Client: What is the target here? I have these two sequences, the second being a 71-residue minibinder.
Target, a glutathione S-transferase from Rosales (possibly one domain of it): MANPSFVDCATKVWTTKGDEHEAAKKGFLESIKLLVGELGDKPFFGGGTLGFVDVSLVSFYSWLSGCEKFGNFSVEEESPDFIAWAKRCLQKESVSRSLPDQDKVYDFVVQLRKLKGLE
Starting binder: MKSFSEAMAESGSEKEIIFAAKNGRVLVKKIDMDEELIRLLVEFERNPSDERVAKIIKQANRNFFEHFASL

Here is the predicted structure of the unmutated complex.
């Protein structure tokens, strides 16, 4: 059996209530703390440059605001080093211009929640 | 840290890739790693470039939108 993924936890933060929502929020934040521990003092997971882990993880960046809004938490407050890492990735134009518009992603999450009867 | 090819090999036939943390596992499920995204990541690992970074991010987000739309 697979353990819950980063994306699975985020999905449940947006779409569930009660104990499942709280467990998903906790799992999401714990996953971030584990990633920060693996990052350590390196500027990127790839070391001095972007590696495949960096590119895979930062791809989800535009989705964080929905997680924060509907989970009622701040990733920067909980794990400031994770946000610092994400911003370093965003300094690369290939990253920043390729990420979807944060407002578009947020609107999509709001629509998803309406379809699930949560709004 | 393990190469992408090594992480894929450890996942075996399962459609998840494990990003090992020092004290645990962080799993990336299939919805994050379709065949096209895997191909792009293999290409990036072998020959890094800004164009490949951009393609990976765009493909990953296409996959995110499709996954969440199907819920």
């Amino acid at each position: 059996m697979a353990n819950p993924s980063f994306v699975d936890c985020a999905t449940k933060v947006w779409t569930t209530k009660g104990d499942e929502h709280e467990a998903a929020k906790k799992g999401f934040l714990e996953s971030i703390k584990l990633l920060v521990g693996e990052l350590g003092d390196k500027p990127f997971f790839g070391g001095g440059t972007l590696g495949f882990v960096d590119v895979s993880l930062v791809s989800f960046y535009s989705w964080l605001s929905g997680c924060e809004k509907f989970g009622n938490f701040s990733v920067e407050e909980e794990s400031p080093d994770f946000i610092a890492w994400a911003k370093r990735c965003l300094q690369k134009e290939s990253v920043s211009r390729s990420l979807p518009d944060q407002d578009k992603v947020y609107d999509f999450v709001v629509q998803l929640r309406k379809l699930k009867g949560l709004e | 840290m393990k190469s992408f090819s090594e992480a894929m090999a450890e996942s075996g036939s399962e459609k998840e890739i494990i990003f090992a943390a020092k004290n645990g596992r962080v799993l990336v499920k299939k919805i994050d790693m379709d065949e096209e995204l895997i191909r792009l990541l293999v290409e990036f690992e072998r020959n890094p470039s800004d164009e490949r970074v951009a393609k990976i991010i765009k493909q990953a987000n296409r996959n995110f939108f499709e996954h969440f739309a199907s819920l």

Consultant: Glutathione S-transferases are enzymes that attach glutathione to other molecules. One caution applies throughout: the structures are models, and every statement about binding is inferred by computation, not observed in an experiment.

The site is mostly greasy and aromatic. The target's Val7, Thr11, Trp14, Phe60, Trp63 and Phe108 form one patch, and Leu35, Phe52, Val53 and Val55 form another. Charge is sparse, with Glu38 at one edge and Arg97 near Ser94 and Ser98. In the starting model, the binder's third helix lays Ile57, Phe64, Phe65 and Phe68 along the first patch and its surroundings, while Phe4, Phe19 and Phe44 cover the second.

Client: Take the variant with Ala20Leu, Lys22Leu, Phe65Leu and Phe68Ile. What happens?

Consultant: Ala20 and Lys22 only graze the target's Glu38. On helix 3, Phe65 touches Trp63, Pro100 and Phe108, and Phe68 reaches Val7, Thr11, Trp14, Phe60, Trp63 and Phe108. Predicted binding is unchanged, so the start remains the best design so far. Leu22 gains contact with Glu38, Phe45 and Val53, while Leu65 and Ile68 each touch fewer residues than the rings did. Gains and losses may offset each other, though the whole binder also shifts.

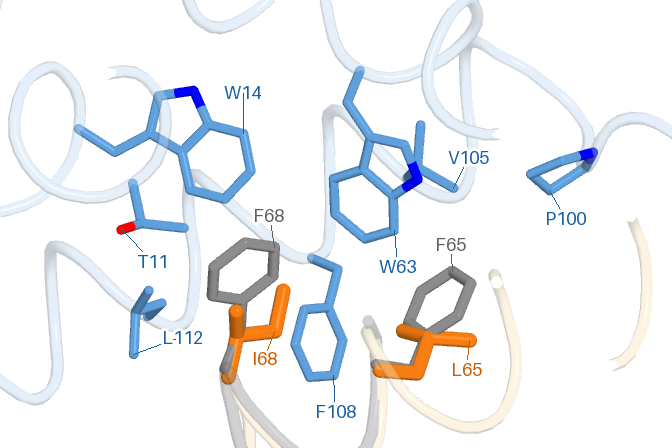
Phe68Ile and Phe65Leu, old side chains in gray and new ones in orange, near the target's Trp14, Trp63 and Phe108 in blue. Dashes in these pictures mark polar contacts in a single prediction; the discussion ignores those that don't recur across predictions.

Client: And Arg25Gln, Leu41Met and Lys58Tyr?

Consultant: Arg25, on a strand, grazes Asn3. Leu41, on helix 2, brushes Phe52 and Ser56. Lys58, on helix 3, rests on Ser98 but sits near Arg97, which has the same charge. This variant is level with the best design so far, which stays. Tyr58 keeps Ser98 and removes the like charge, and Met41 settles on Ser56. Relief from that repulsion, if it matters, is too small to show in this combination.

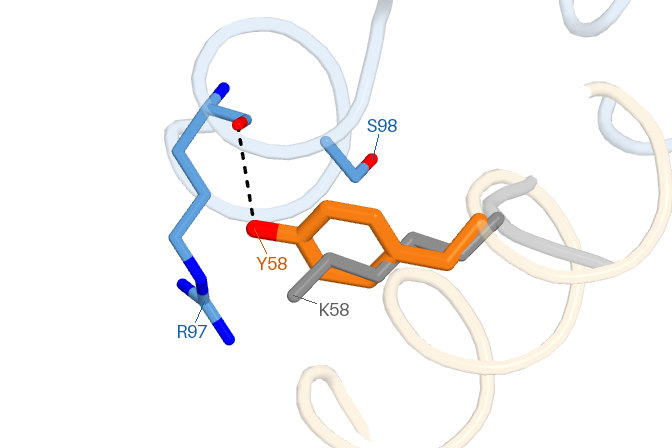
Lys58Tyr beside the target's Arg97 and Ser98.

Client: Next, Glu16His, Lys29Gln and Leu41Ser.

Consultant: Glu16 touches nothing steadily, Lys29 lies against Ser5, and Leu41 still only brushes Phe52 and Ser56. The prediction barely moves, and the start is kept. Gln29 makes only light contacts, and Ser41 rests on Phe52. Position 41 was lightly used before, which may be why a small polar residue is tolerated there.

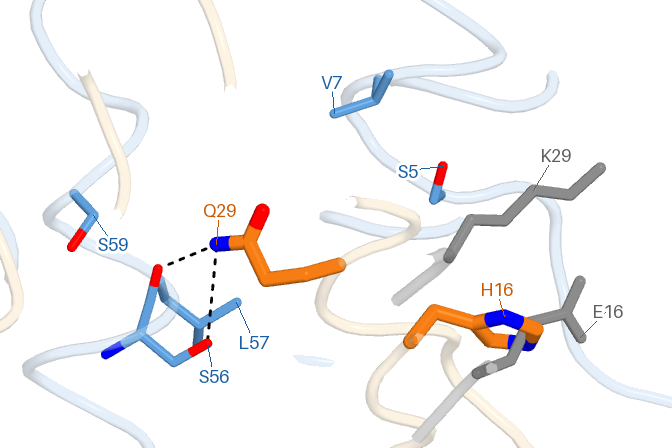
Lys29Gln and Glu16His, with the old binder laid onto the new pose, near the target's Ser5, Val7 and Leu57.

Client: What about Ser11Gly, Ala21Gly and Leu41Phe?

Consultant: Ser11 has no steady contact, Ala21 packs against Leu34, and Leu41 is as before. Again there is no real change by the score, and nothing is carried forward. Phe41 now covers Phe52, Val55 and Ser56, whereas Gly21 gives up Leu34. The larger aromatic surface at 41 suits this greasy patch, but any benefit is not visible in this set.

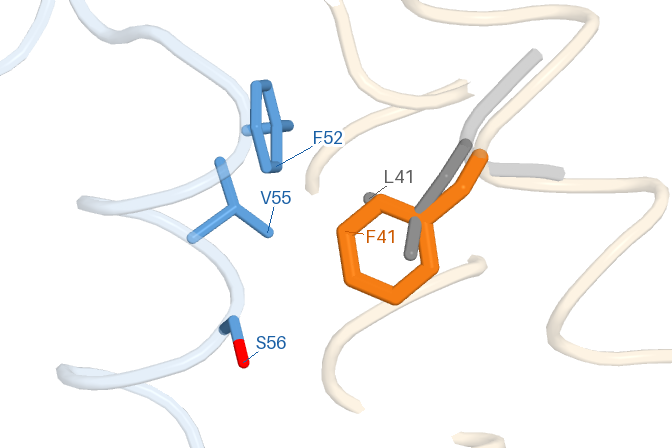
Leu41Phe against the target's Phe52, Val55 and Ser56.

Client: Ala20Met with Ala69Val?

Consultant: Ala20 grazes Glu38 and Ala69, late in helix 3, grazes Phe108. The pair is predicted to be tolerated, without advantage, so the start stays in place. Met20 still only grazes Glu38. Val69 packs properly on Phe108, as a greasy side chain can, but Phe68 loses Phe60.

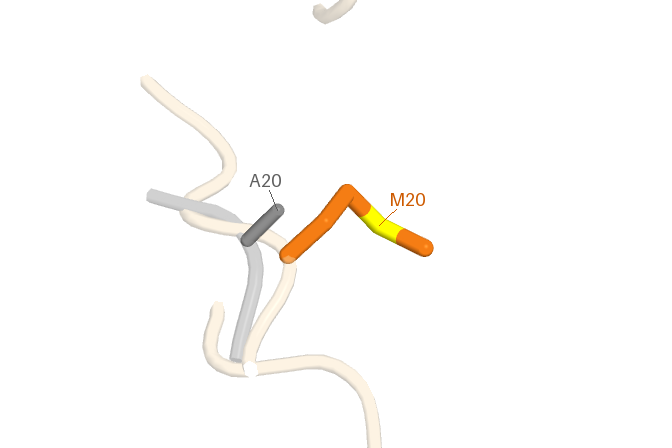
Ala20Met, with no target residue close enough to be drawn.

Client: Now Leu41Phe, Lys58Arg and Phe68Tyr.

Consultant: Leu41 brushes Phe52 and Ser56, Lys58 sits on Ser98 near Arg97, and Phe68 spans the aromatic patch. This variant is a better predicted binder and becomes the best design so far, with all three mutations carried forward. Phe41 covers Phe52, Val55 and Ser56. Arg58 behaves much like Lys58, like charge included. Tyr68 adds a hydrogen bond to Thr11 while keeping Trp14, Trp63 and Phe108. A ring with a polar group plausibly suits that mixed spot, but the three changes came together and none can be credited alone.

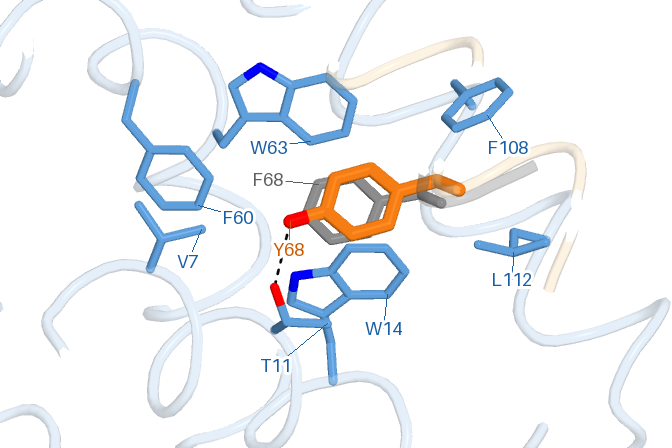
Phe68Tyr among the target's Thr11, Trp14, Trp63 and Phe108.

Client: On that design, Ala20Val and Leu27Ser?

Consultant: Ala20 now has no steady contact, and Leu27, on a strand, grazes Ser5. Predicted binding is unchanged, and neither mutation is kept. Val20 only grazes Glu38. At Ser27 the backbone pairs with Pro4 and Phe6, and the residue packs on Ser5. The small polar side chain fits this edge, but Phe64 loses Ser59.

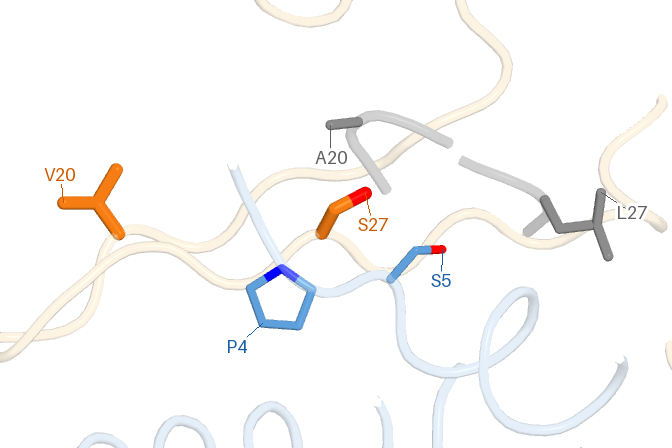
Leu27Ser and Ala20Val, with the old binder laid onto the new pose, near the target's Pro4 and Ser5.

Client: Then Met1Tyr, Ala54Glu, Ile57Gln and Phe65Met.

Consultant: Met1 has no steady contact and Ala54 grazes Ser94, Arg97 and Ser98. Ile57 packs on Val95, Ser98 and Leu99, and Phe65 on Trp63, Pro100 and Phe108. The variant falls far behind in the prediction and is dropped. That happens even though Glu54 forms a salt bridge with Arg97 and Gln57 hydrogen-bonds to the backbone of Val55 and Ser59. Gln57 gives up Val95 and Leu99, and Met65 gives up Pro100. Lost greasy contact may outweigh the new polar bonds.

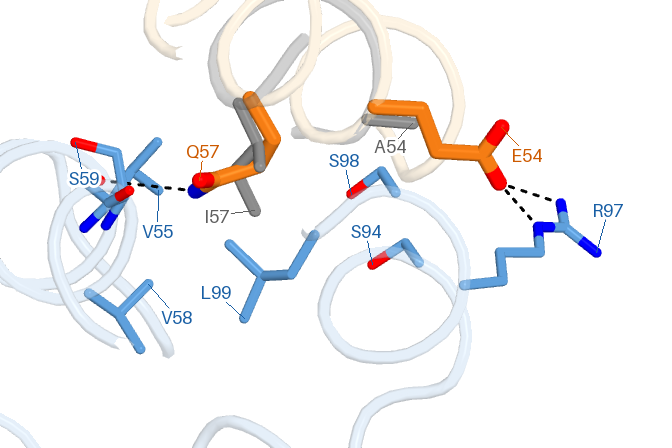
Ile57Gln and Ala54Glu near the target's Val55, Ser59, Arg97 and Ser98.

Client: Lys15Glu, Asp50Glu, Arg58Gln and Tyr68Phe?

Consultant: Lys15 is free of the target, Asp50 packs on Ser94, Arg58 sits on Ser98 near Arg97, and Tyr68 bonds to Thr11 within the aromatic patch. The result is about even, so the best design so far stands. Glu50 hydrogen-bonds to Ser94, and Gln58 keeps Ser98 without the like charge. Phe68 loses the bond to Thr11 but regains Val7 and Phe60, a trade that may roughly balance.

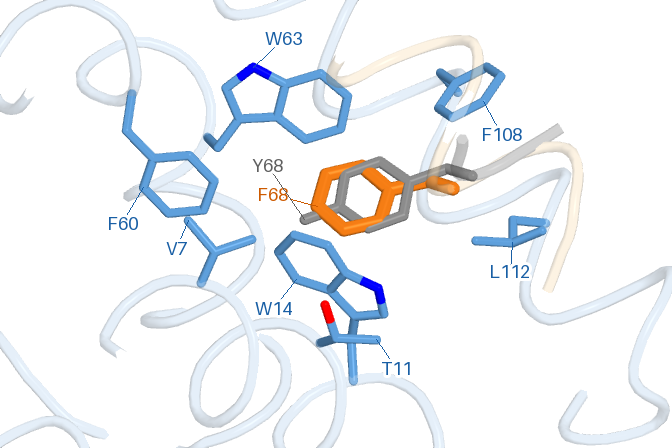
Tyr68Phe among the target's Val7, Thr11, Phe60 and Trp63.

Client: Ala7Asn, Phe19Ser and Leu27Ser?

Consultant: Ala7, on helix 1, touches Phe52. Phe19, on a strand, touches Val53, and Leu27 grazes Ser5. Surprisingly, this is neither ahead nor behind, and it is not adopted. Asn7 and Ser19 have no steady contact, and Ser27 makes only light ones. The binder shifts in the model, and the contacts don't explain why so little is lost.

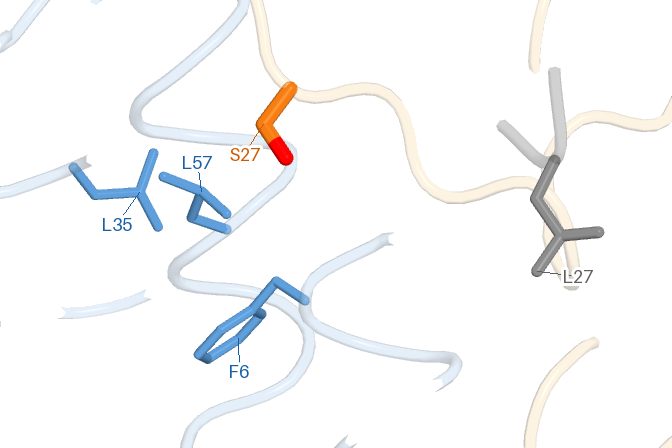
Leu27Ser, with the old binder laid onto the new pose, near the target's Phe6, Leu35 and Leu57.

Client: Ala20Val and Leu27Ser again, now with Val28Ile and Asn61Gln.

Consultant: Val28, on a strand, grazes Val7 and Ser56. Asn61, on helix 3, hydrogen-bonds to Trp63 and to the backbone of Ser59, and packs on Pro100. Ala20 and Leu27 are as described before. The combination comes out ahead, and all four mutations enter the best design so far. Ile28 now packs on Leu35, Val53, Ser56 and Leu57, while Gln61 retains Asn61's contacts. Since the first pair alone made no difference, the gain depends on adding Ile28, Gln61 or both. Ile28's larger greasy surface is a plausible contributor.

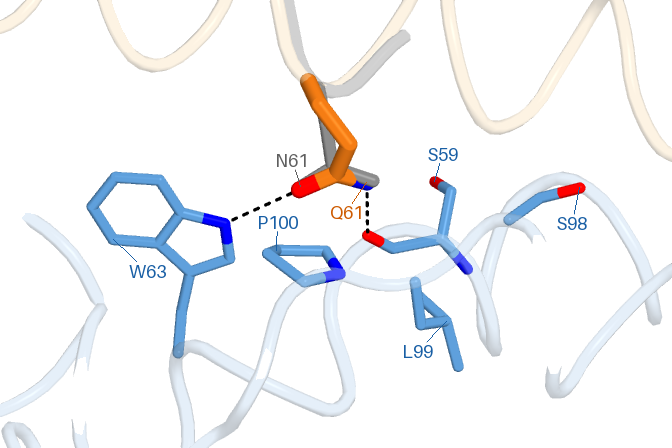
Asn61Gln near the target's Ser59, Trp63 and Pro100.

Client: To that, add Ala7Asn and Asp32Gly.

Consultant: Ala7 packs on Phe52, and Asp32, in a loop, grazes Val7. The pair is predicted to be advantageous, and both mutations are carried forward. Yet Asn7 only grazes Phe52 and Gly32 touches nothing. Nearby, Ile28's backbone now pairs with Val7, and Ile17 reaches Phe52. The direct contacts don't account for the improvement, and the two changes can't be separated.

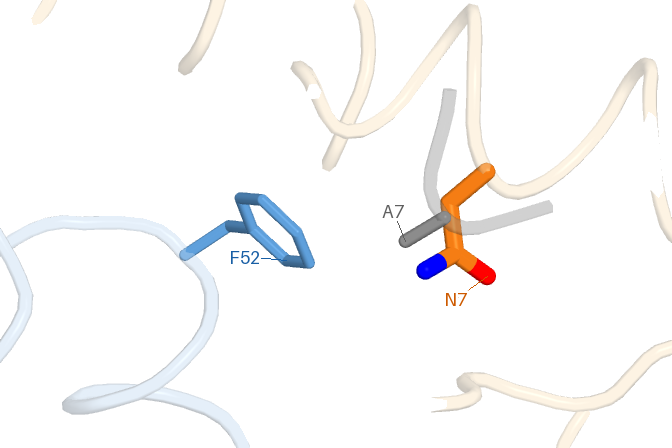
Ala7Asn beside the target's Phe52.

Client: Ala21Lys and Ile31Arg?

Consultant: Ala21 packs on Glu38, and Ile31, in a loop, on Val7, Asp8 and Thr11. Together the mutations are predicted to be severely damaging, and the best design so far is kept. Lys21 merely grazes Glu38 despite its opposite charge, and Arg31 loses all steady contact. The backbone bonds from Lys22 to Glu38 and from Lys30 to Asp8 vanish too. Losing Ile31's greasy contact probably hurts, though Lys21 may share the blame.

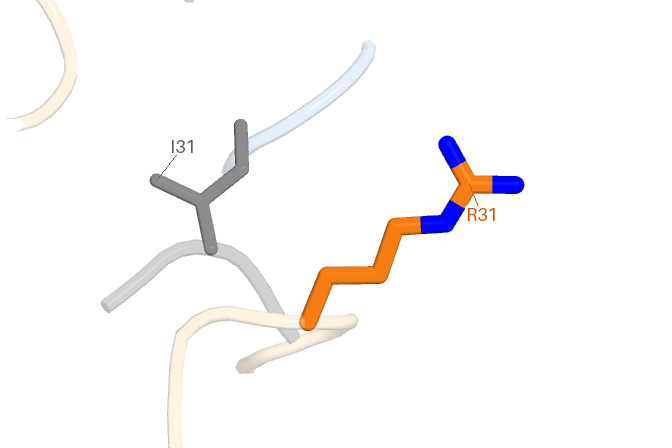
Ile31Arg, with the old binder laid onto the new pose and no target residue close enough to be drawn.

Client: Phe4Asn, Phe19Lys and Phe44Gln?

Consultant: Phe4 covers Phe52. Phe19 now reaches Leu35, Glu38, Phe45 and Val53, and Phe44 packs on Gly51 and Val55. Predicted binding is sharply reduced, and nothing is kept. Asn4 and Gln44 touch nothing steadily, and Lys19 only grazes Phe52 and Val53. Polar or charged side chains are a poor match for this greasy patch, although the three effects are not separated.

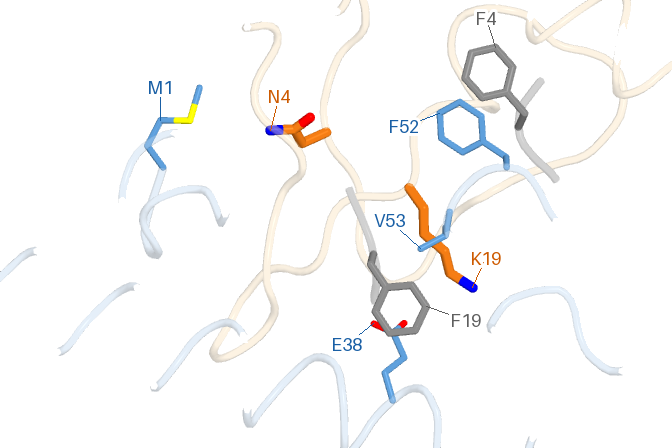
Phe19Lys and Phe4Asn, with the old binder laid onto the new pose, near the target's Glu38, Phe52 and Val53.

Client: Phe19Asn with Ile28Ala?

Consultant: Phe19 has the four contacts just listed. Ile28 packs on Leu35, Val53 and Leu57, and its backbone pairs with Val7. This variant is far inferior by the score, so the best design so far is unchanged. Neither Asn19 nor Ala28 keeps a steady contact, and the binder shifts. Two greasy side chains are lost at once, which is a likely cause.

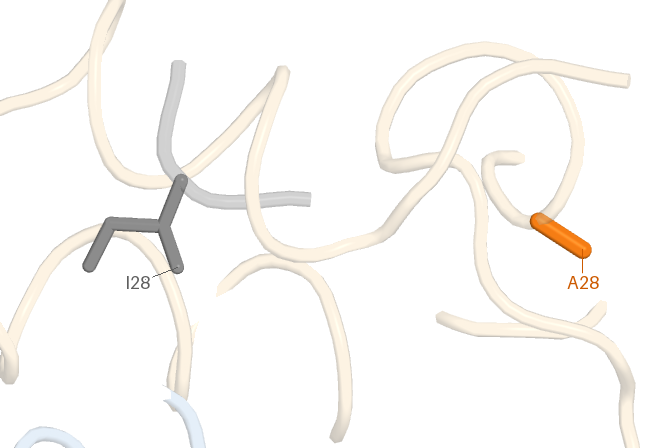
Ile28Ala, with the old binder laid onto the new pose and no target residue close enough to be drawn.

Client: Something milder in chemistry: Met1Gln, Phe4Val, Phe19Tyr and Lys29Arg.

Consultant: Met1 packs on Val53, Phe4 on Phe52, Phe19 on its usual four residues, and Lys29 on Val7. It is a poorer predicted binder, though not among the worst, and is set aside. Gln1 moves to Gly46, Val4 keeps Phe52, Tyr19 loses Phe45, and Arg29 still touches Val7. Several small losses of greasy contact may add up.

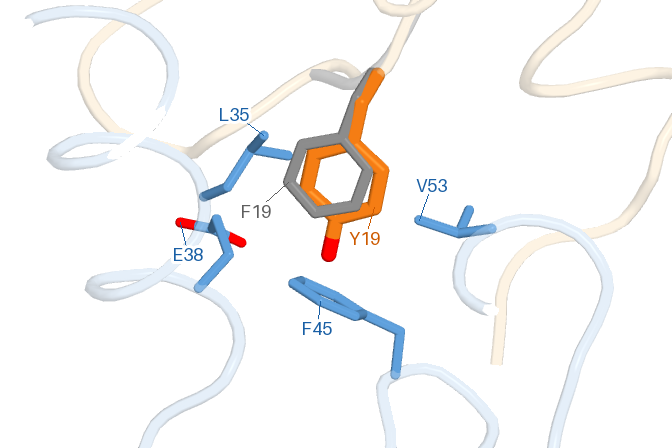
Phe19Tyr near the target's Leu35, Glu38, Phe45 and Val53.

Client: And Ser27Ile, Asp50Glu, Ile57Tyr and Ala60Leu?

Consultant: Ser27 packs on Ser5 and pairs through its backbone with Pro4 and Phe6. Asp50 touches Ser94, Ile57 packs on Val95, Ser98 and Leu99, and Ala60 grazes Ser59. The variant lands far behind and is rejected. Oddly, contacts increase: Ile27 adds Asn3, Glu50 bonds to Ser94, and Tyr57 adds Val55, Val58 and Ser59. Leu60 still only grazes Ser59. Ile28 loses its pairing with Val7, but the contacts don't explain so large a drop.

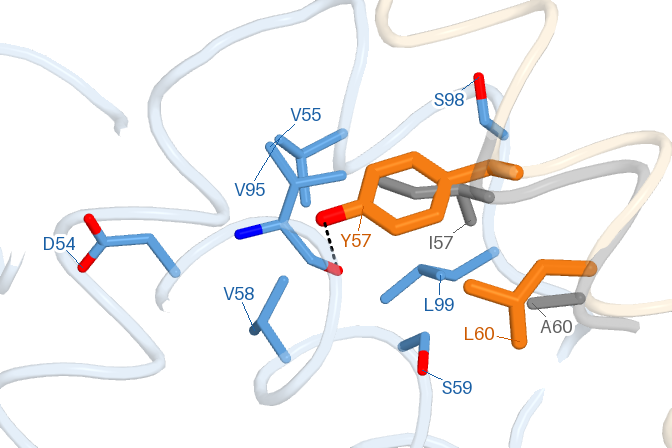
Ile57Tyr and Ala60Leu near the target's Val55, Ser59, Val95 and Leu99.

Client: So which design comes out on top?

Consultant: The one that took in Ala7Asn and Asp32Gly. Relative to the start it also carries Ala20Val, Leu27Ser, Val28Ile, Leu41Phe, Lys58Arg, Asn61Gln and Phe68Tyr, and it is predicted to be a far better binder.
Best design overall: MKSFSENMAESGSEKEIIFVAKNGRVSIKKIGMDEELIRLFVEFERNPSDERVAKIIRQAQRNFFEHYASL

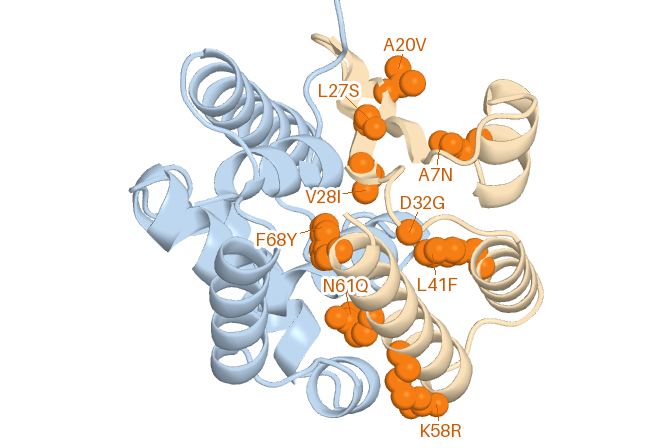
The whole complex, target in pale blue and binder in pale orange, with the side chains that differ from the start as orange spheres.

Client: What does this target want from a binder, then?

Consultant: The predictions favor greasy side chains at the core. Phe4, Phe19 and Phe44 cover the patch around the target's Phe52, Val53 and Val55, with Ile28 and Phe41 beside them. Polar replacements at 4, 19 and 44 came with a large predicted loss, though Phe19Ser was tolerated in one earlier, shifted pose. Ile31 also looks worth keeping greasy, and Ile57 worth keeping as it is, since both Gln and Tyr there appeared in variants that fell far behind. All of these were tested in company, so the individual verdicts remain tentative.

Around Trp14, Trp63 and Phe108, an aromatic residue at 68 is a sound choice. Tyr adds a bond to Thr11, but Phe did about as well in one combination. Gln61 offers polar bonds at the rim, near Trp63 and Ser59. Positions 20 and 58 look forgiving, and Ser27 suits its strand edge.

What to avoid is trading buried greasy contact for charge or polarity, even when a new salt bridge or hydrogen bond appears. Nor should contacts simply be counted, because a variant that gained them still fared far worse in the prediction.